# Fitting a helical minibinder to a RelE-family toxin

The surface this binder covers is made of the target's N-terminal residues and two nearby helices, with hydrophobic side chains in the middle, lysines along one edge and mixed charges along another. The target is a RelE-family toxin from a toxin-antitoxin system of Lactobacillaceae. The binder, 80 residues long, lays its first helix across this surface, with its second helix alongside.

Target sequence: MKATGQYVRSLKRLKKKHYPVELIEDCLRAILNKDHDTLIKIHDHPLVGQWRGYREFHPARIGKASSQLDKWVVVYQIDSDELVLILIETGNHNVLK

Starting binder: DNEDDDEVLILLLRILIDFVTFALNRYEKGEISKRKVIKDLRNAKREVRKLRKEVSKENKELFDMVIREIEEKIEEVESQ

All structures and binding effects here are computed, not measured. Each trial mutates the binder and is compared with the working design, the best one found up to that point.

## The middle of the first helix

The binder's F19 rests against the target's M1. What does F19→L do to predicted binding? Decline. Leucine still touches M1 and adds the target's L32, so the contacts alone don't explain the loss. Perhaps the shorter, branched side chain fills the space less well.

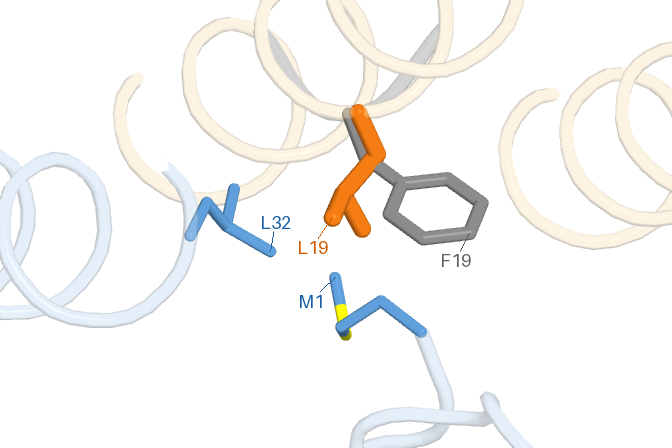
F19→L beside the target's M1 and L32, with the old side chain in gray, the new one in orange and target residues in blue. Here and below, any dashes link polar atoms that lie close in one sampled model; some don't hold up in repeat predictions, and the text doesn't count them.

The binder's D18 lies against the target's R29 and forms a salt bridge with it, but also sits near the target's like-charged E25. Which way does D18→R move predicted binding? Steeply downward. Arginine pairs with E25 and now puts a positive charge beside R29. The two pairings are evidently not interchangeable, and the one with R29 seems to matter more.

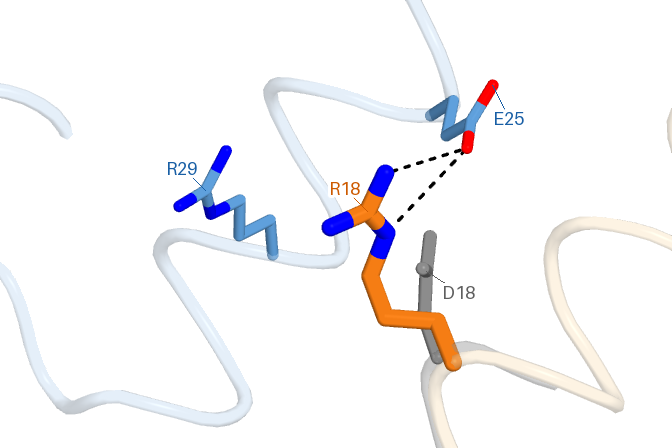
D18→R with the target's E25 and R29.

The binder's L12 nestles against the target's Y7, V8 and L11, while F19 meets the target's M1. Does L12→Q + F19→M compromise binding? No, it is predicted to stay about level. Glutamine keeps only the target's L11, methionine touches M1 and L32, and the binder's D18 packs less against the target's R29. Either both mutations are tolerated or one offsets the other. The working design is unchanged.

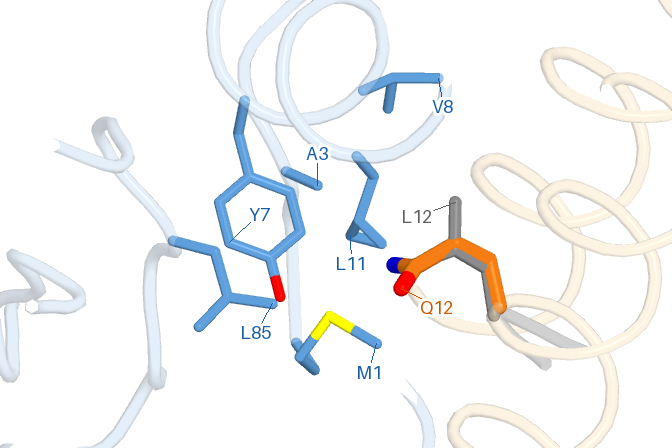
L12→Q with the target's M1, A3, Y7, V8, L11 and L85.

## The flanks of the two helices

The binder's K36, on the second helix, only grazes the target's D81, while L12 has its three hydrophobic partners. Is the design a worse binder after L12→I + K36→T? Yes, it is predicted to be. Isoleucine keeps all three partners, and threonine makes no lasting contact. The cause could be a missing positive charge near D81, or two β-branched residues, which suit helices less well.

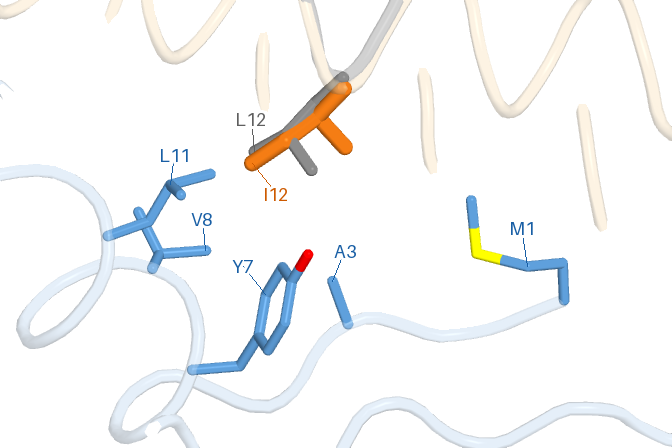
L12→I with the target's M1, A3, Y7, V8 and L11.

The binder's L11 lies on the target's V21 and E22, and its E47 on the target's K2. Does L11→E + E47→K raise predicted binding? It doesn't; it lowers it sharply. No reliable bound arrangement emerges, so there are no new contacts to read. Each mutation would put like charges together, acid beside E22 and lysine beside K2, and either could be responsible.

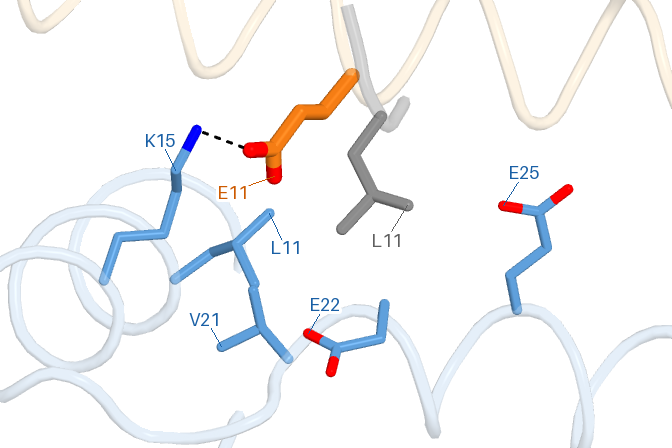
L11→E with the target's L11, K15, V21, E22 and E25.

The binder's R14 forms a salt bridge with the target's E25, and its E54 forms one with the target's K12. Would R14→E + E54→A bind better or worse than the working design? Much worse, by prediction. E14 now faces a like charge in E25, A54 has no partner, and the bridge from the binder's D5 to the target's K16 also goes. Losing so much charge pairing probably explains the drop, though the two mutations cannot be separated.

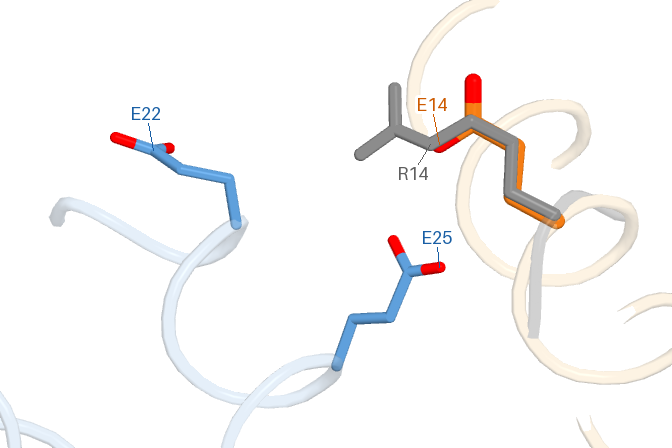
R14→E with the target's E22 and E25.

The binder's L9 just brushes the target's K12, and E47 leans on the target's K2. What verdict describes the predicted effect of L9→F + E47→S? Decline, and a large one. Phenylalanine meets the target's V8 and K12, and serine hydrogen-bonds to the backbone of the target's M1. Meanwhile the binder's D5 loses its salt bridge, and its L11 and L12 each lose a partner. The ring may nudge the helix aside, or the acid near K2 may be missed.

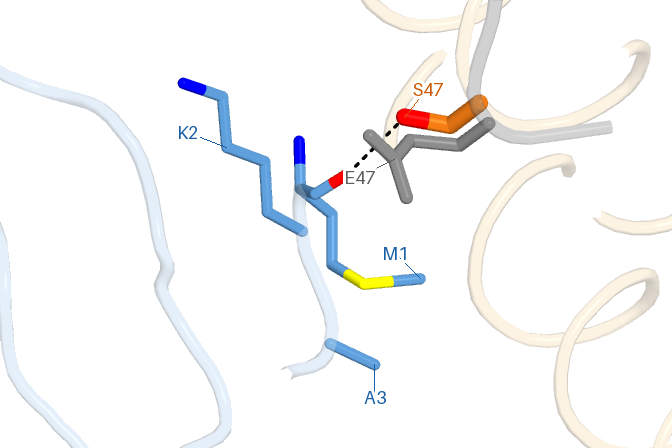
E47→S with the target's M1, K2 and A3.

The binder's I32, in the loop between the helices, has no consistent contact with the target. In which direction does I32→V shift predicted binding? Neither, to any real extent. Valine also stays clear of the target, as fits a small change away from the interface. The working design keeps isoleucine.

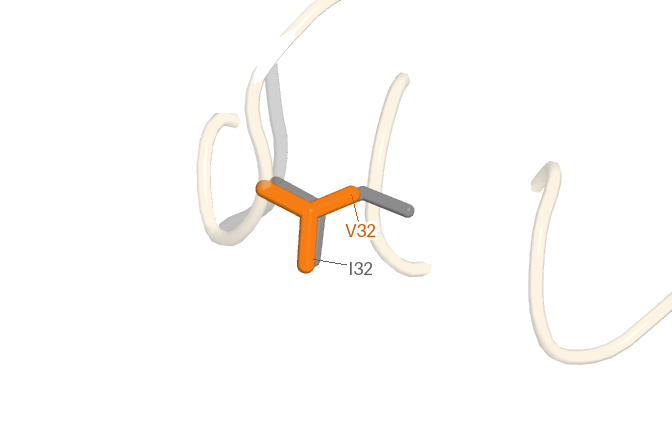
I32→V, with no target residue near enough to be drawn.

Recall that the binder's D18 pairs with the target's R29, while K36 hardly reaches the target's D81. Does D18→G + K36→R compromise predicted binding? Yes, it does. Arginine gains a salt bridge and a backbone hydrogen bond with D81, and the binder's F19 picks up the target's L32, but glycine touches nothing. Those gains probably fail to cover the lost R29 bridge and glycine's tendency to loosen a helix.

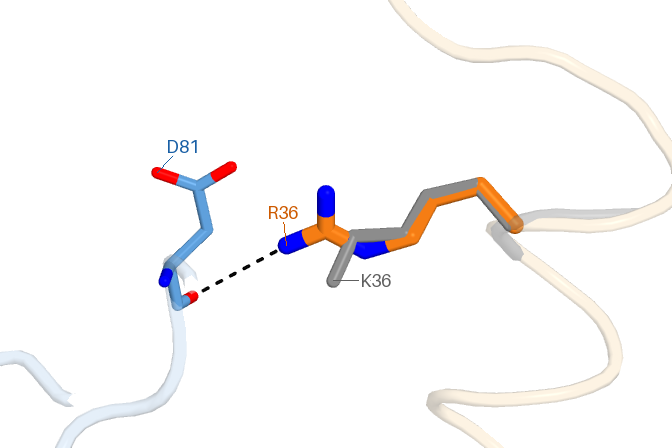
K36→R with the target's D81.

## The front of the first helix

The binder's L11 sits against the target's V21 and E22. Is the design a worse binder after L11→R alone? No, it is predicted to bind about as well. Arginine trades those partners for packing and a salt bridge with the target's E25, while several contacts elsewhere come and go. Near this acidic edge, a charge pair can apparently stand in for hydrophobic contact. With no clear gain, leucine stays.

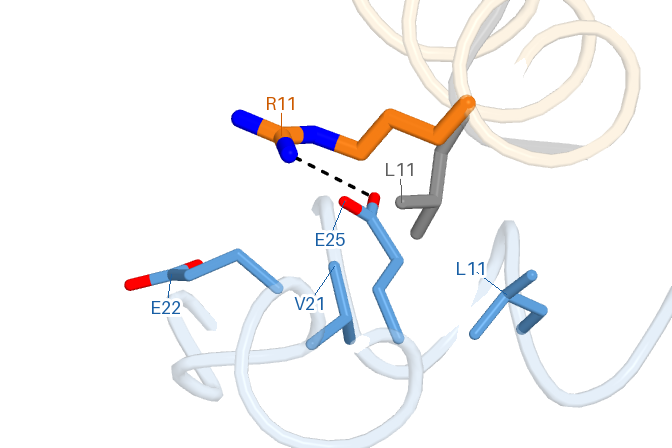
L11→R with the target's L11, V21, E22 and E25.

The binder's R14 is bridged to the target's E25. Does R14→P raise predicted binding? It doesn't; binding falls a long way. Proline touches E25 without pairing with its charge, the binder's L11 loses the target's V21 and E22, and its L12 loses the target's Y7. Proline cannot donate a backbone hydrogen bond, so it probably distorts the helix as well as removing the bridge.

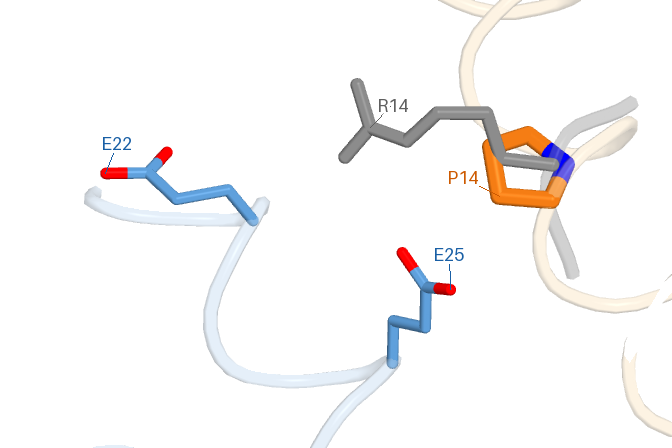
R14→P with the target's E22 and E25.

The binder's E7 both packs and pairs with the target's K15, and L11 again starts on the target's V21 and E22. Would E7→A + L11→Y bind better or worse than the working design? Far worse, in the prediction. Alanine scarcely reaches K15. Tyrosine touches the target's L11, E22 and E25 and hydrogen-bonds to the backbone at V21 and E25, yet the binder's L12 and D18 each shed a contact. The lost bridge or the ring's bulk may outweigh the new contacts.

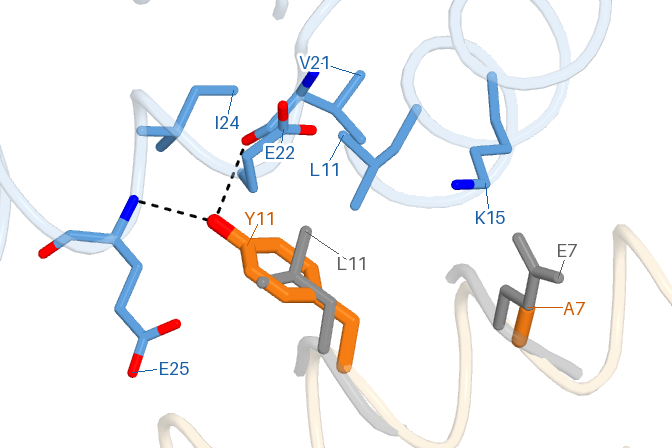
E7→A + L11→Y with the target's L11, K15, V21, E22, I24 and E25.

The binder's V8 tucks among the target's L11, K12 and K15, with L9 at the fringe of K12. What is the predicted consequence of V8→M + L9→A? Decline, and a severe one. The complex has no dependable modelled arrangement. Methionine may be too long for the space, but the alanine could also contribute.

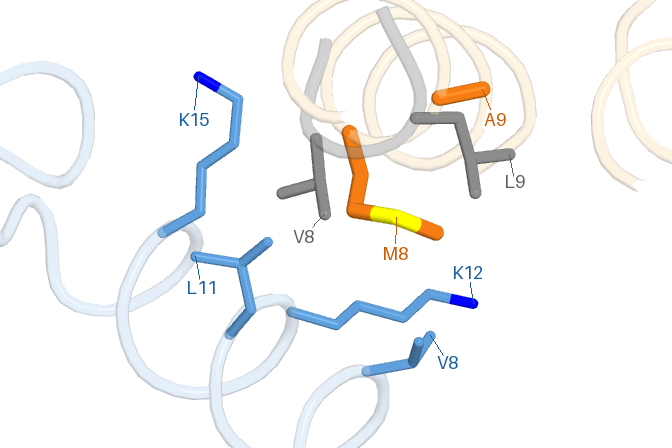
V8→M + L9→A with the target's V8, L11, K12 and K15.

Take the binder's E7, paired with the target's K15, together with that lightly touching L9. Which way does E7→R + L9→A send predicted binding? Far downward. Arginine lies against K15 without a salt bridge, alanine loses touch, and the binder's D5 no longer pairs with the target's K16. A positive charge plausibly suits this lysine-rich edge poorly. Still, both trials containing L9→A fare badly, so it cannot be cleared.

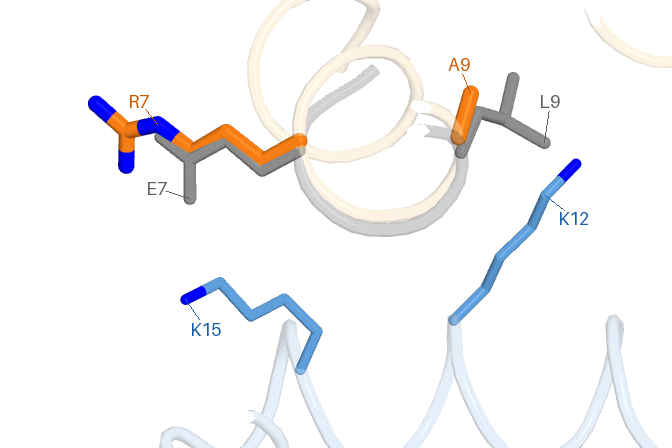
E7→R + L9→A with the target's K12 and K15.

## Around the target's N-terminus

The binder's D1 forms a salt bridge with the target's K16, and its L16 touches the target's M1. Does D1→S + L16→F compromise binding? It doesn't; it is predicted to strengthen it. Serine gives up the bridge, and phenylalanine keeps the contact with M1. The ring may cover methionine more fully, and a bridge from a mobile chain end may be worth little, though neither mutation is tested alone. Both enter the working design.

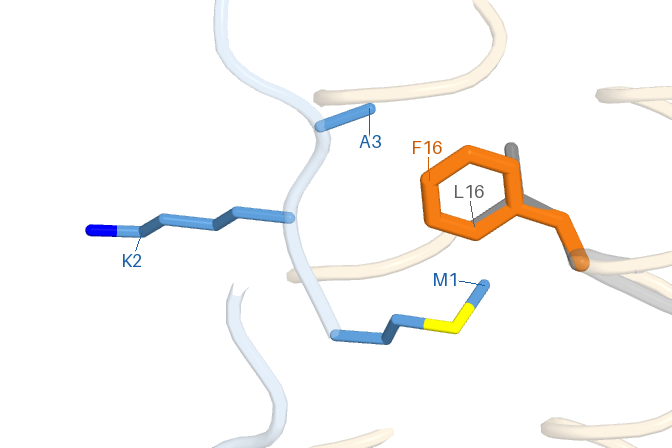
L16→F with the target's M1, K2 and A3.

The binder's V8 still sits among the target's L11, K12 and K15, and its N43 only skims the target's E82. Is the design a worse binder after V8→A + N43→E? No, it is predicted to bind better. Alanine keeps all three partners. Glutamate, despite lying near the like-charged E82, hydrogen-bonds to the backbone of the target's M1 and packs and pairs with its K2. The binder's L9, F16 and D18 gain contacts while its L12 loses two. The gain may come from the new polar anchor, from a smaller residue letting the helix settle, or from both. The pair is carried forward.

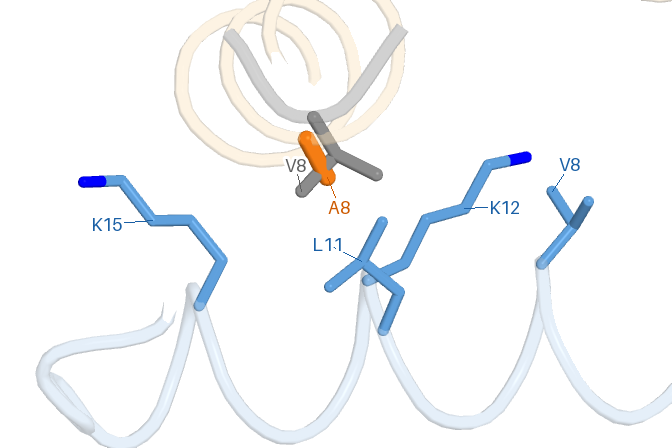
V8→A with the target's V8, L11, K12 and K15.

In this working design, the binder's E47 lies on the target's K2 and hydrogen-bonds to the backbone of its A3. Does E47→L raise predicted binding? It doesn't; it lowers it greatly. Leucine keeps the packing on K2 but cannot make the hydrogen bond, and the binder's A8, F16 and F22 each lose a contact. This lone mutation suggests that the carboxylate matters, which fits the earlier paired trials with lysine and serine here.

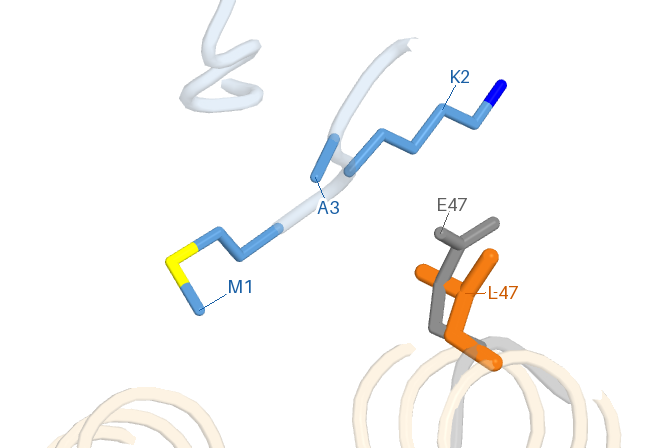
E47→L with the target's M1, K2 and A3.

The binder's D5 touches the target's K12 and pairs with its K16, and F19 now covers the target's M1 and L32. Would D5→V + F19→P bind better or worse than the working design? It is expected to bind much worse. Valine keeps K12 but loses the bridge, while proline retains both partners. A proline in mid-helix and a missing charge pair are each plausible causes.

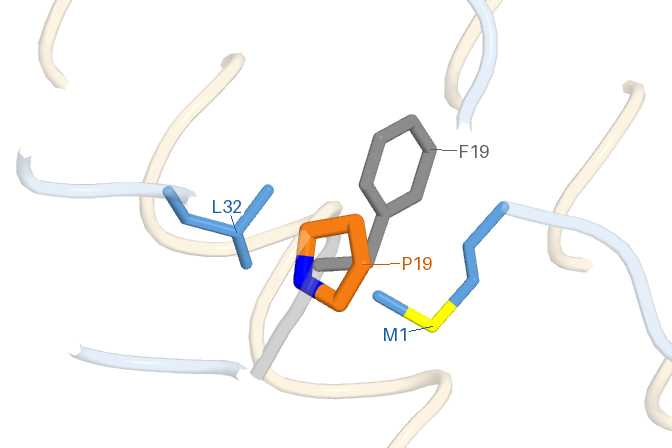
F19→P with the target's M1 and L32.

The binder's D40, on the second helix, makes no sustained contact with the target. What verdict captures the predicted effect of D40→A? Improvement. Alanine packs against the target's L83, and the binder's F19 now reaches the target's L83 and L85, although a few contacts elsewhere lapse. Burying aspartate against leucine is costly, so removing the charge probably lets these hydrophobic surfaces close together. The mutation is kept.

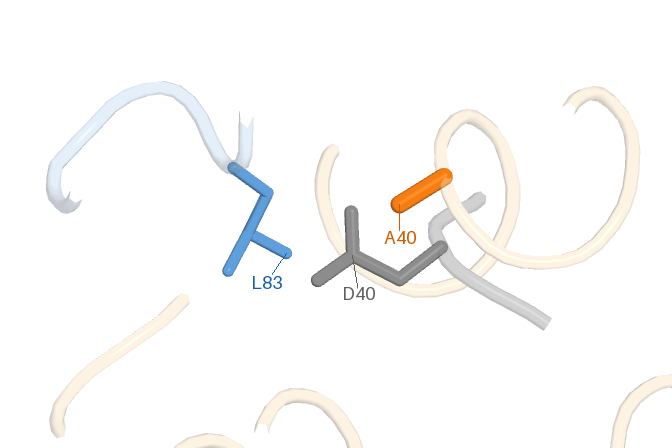
D40→A with the target's L83.

## The interface as a whole

The best design carries D1→S + V8→A + L16→F + D40→A + N43→E. It is predicted to bind far better than the start, with a confidently modelled interface.

Final binder: SNEDDDEALILLLRIFIDFVTFALNRYEKGEISKRKVIKALREAKREVRKLRKEVSKENKELFDMVIREIEEKIEEVESQ

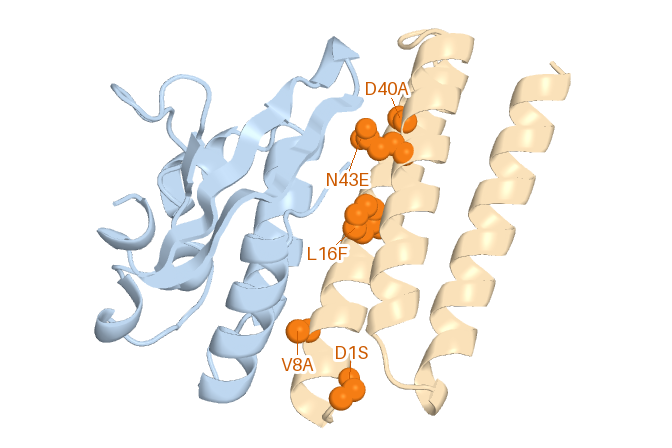
The final complex, with the target in pale blue, the binder in pale orange and the side chains that differ from the start as orange spheres.

The predictions favor a hydrophobic center. The binder's I15, F16 and F19 gather around the target's M1, and its F19, F22, A23, I32 and A40 cover the target's L83. Position 40 does better small and nonpolar than acidic. Alanine also fits position 8, though that evidence comes from a paired mutation.

Around this center, the predictions favor matched charges. Acids at binder positions 5, 7 and 54 meet the target's K16, K15 and K12. The binder's R14 pairs with the target's E25, and its D18 with the target's R29. Glutamates at 43 and 47 flank the target's K2, while the binder's R26 and K36 reach the target's D81 and E82. Binder position 11 accepts leucine or arginine.

The predictions argue against reversing these charges, replacing the acid at 47, or putting proline or glycine into the first helix. They also counsel caution with extra bulk near the front of that helix, where added contacts do not reliably bring better predicted binding.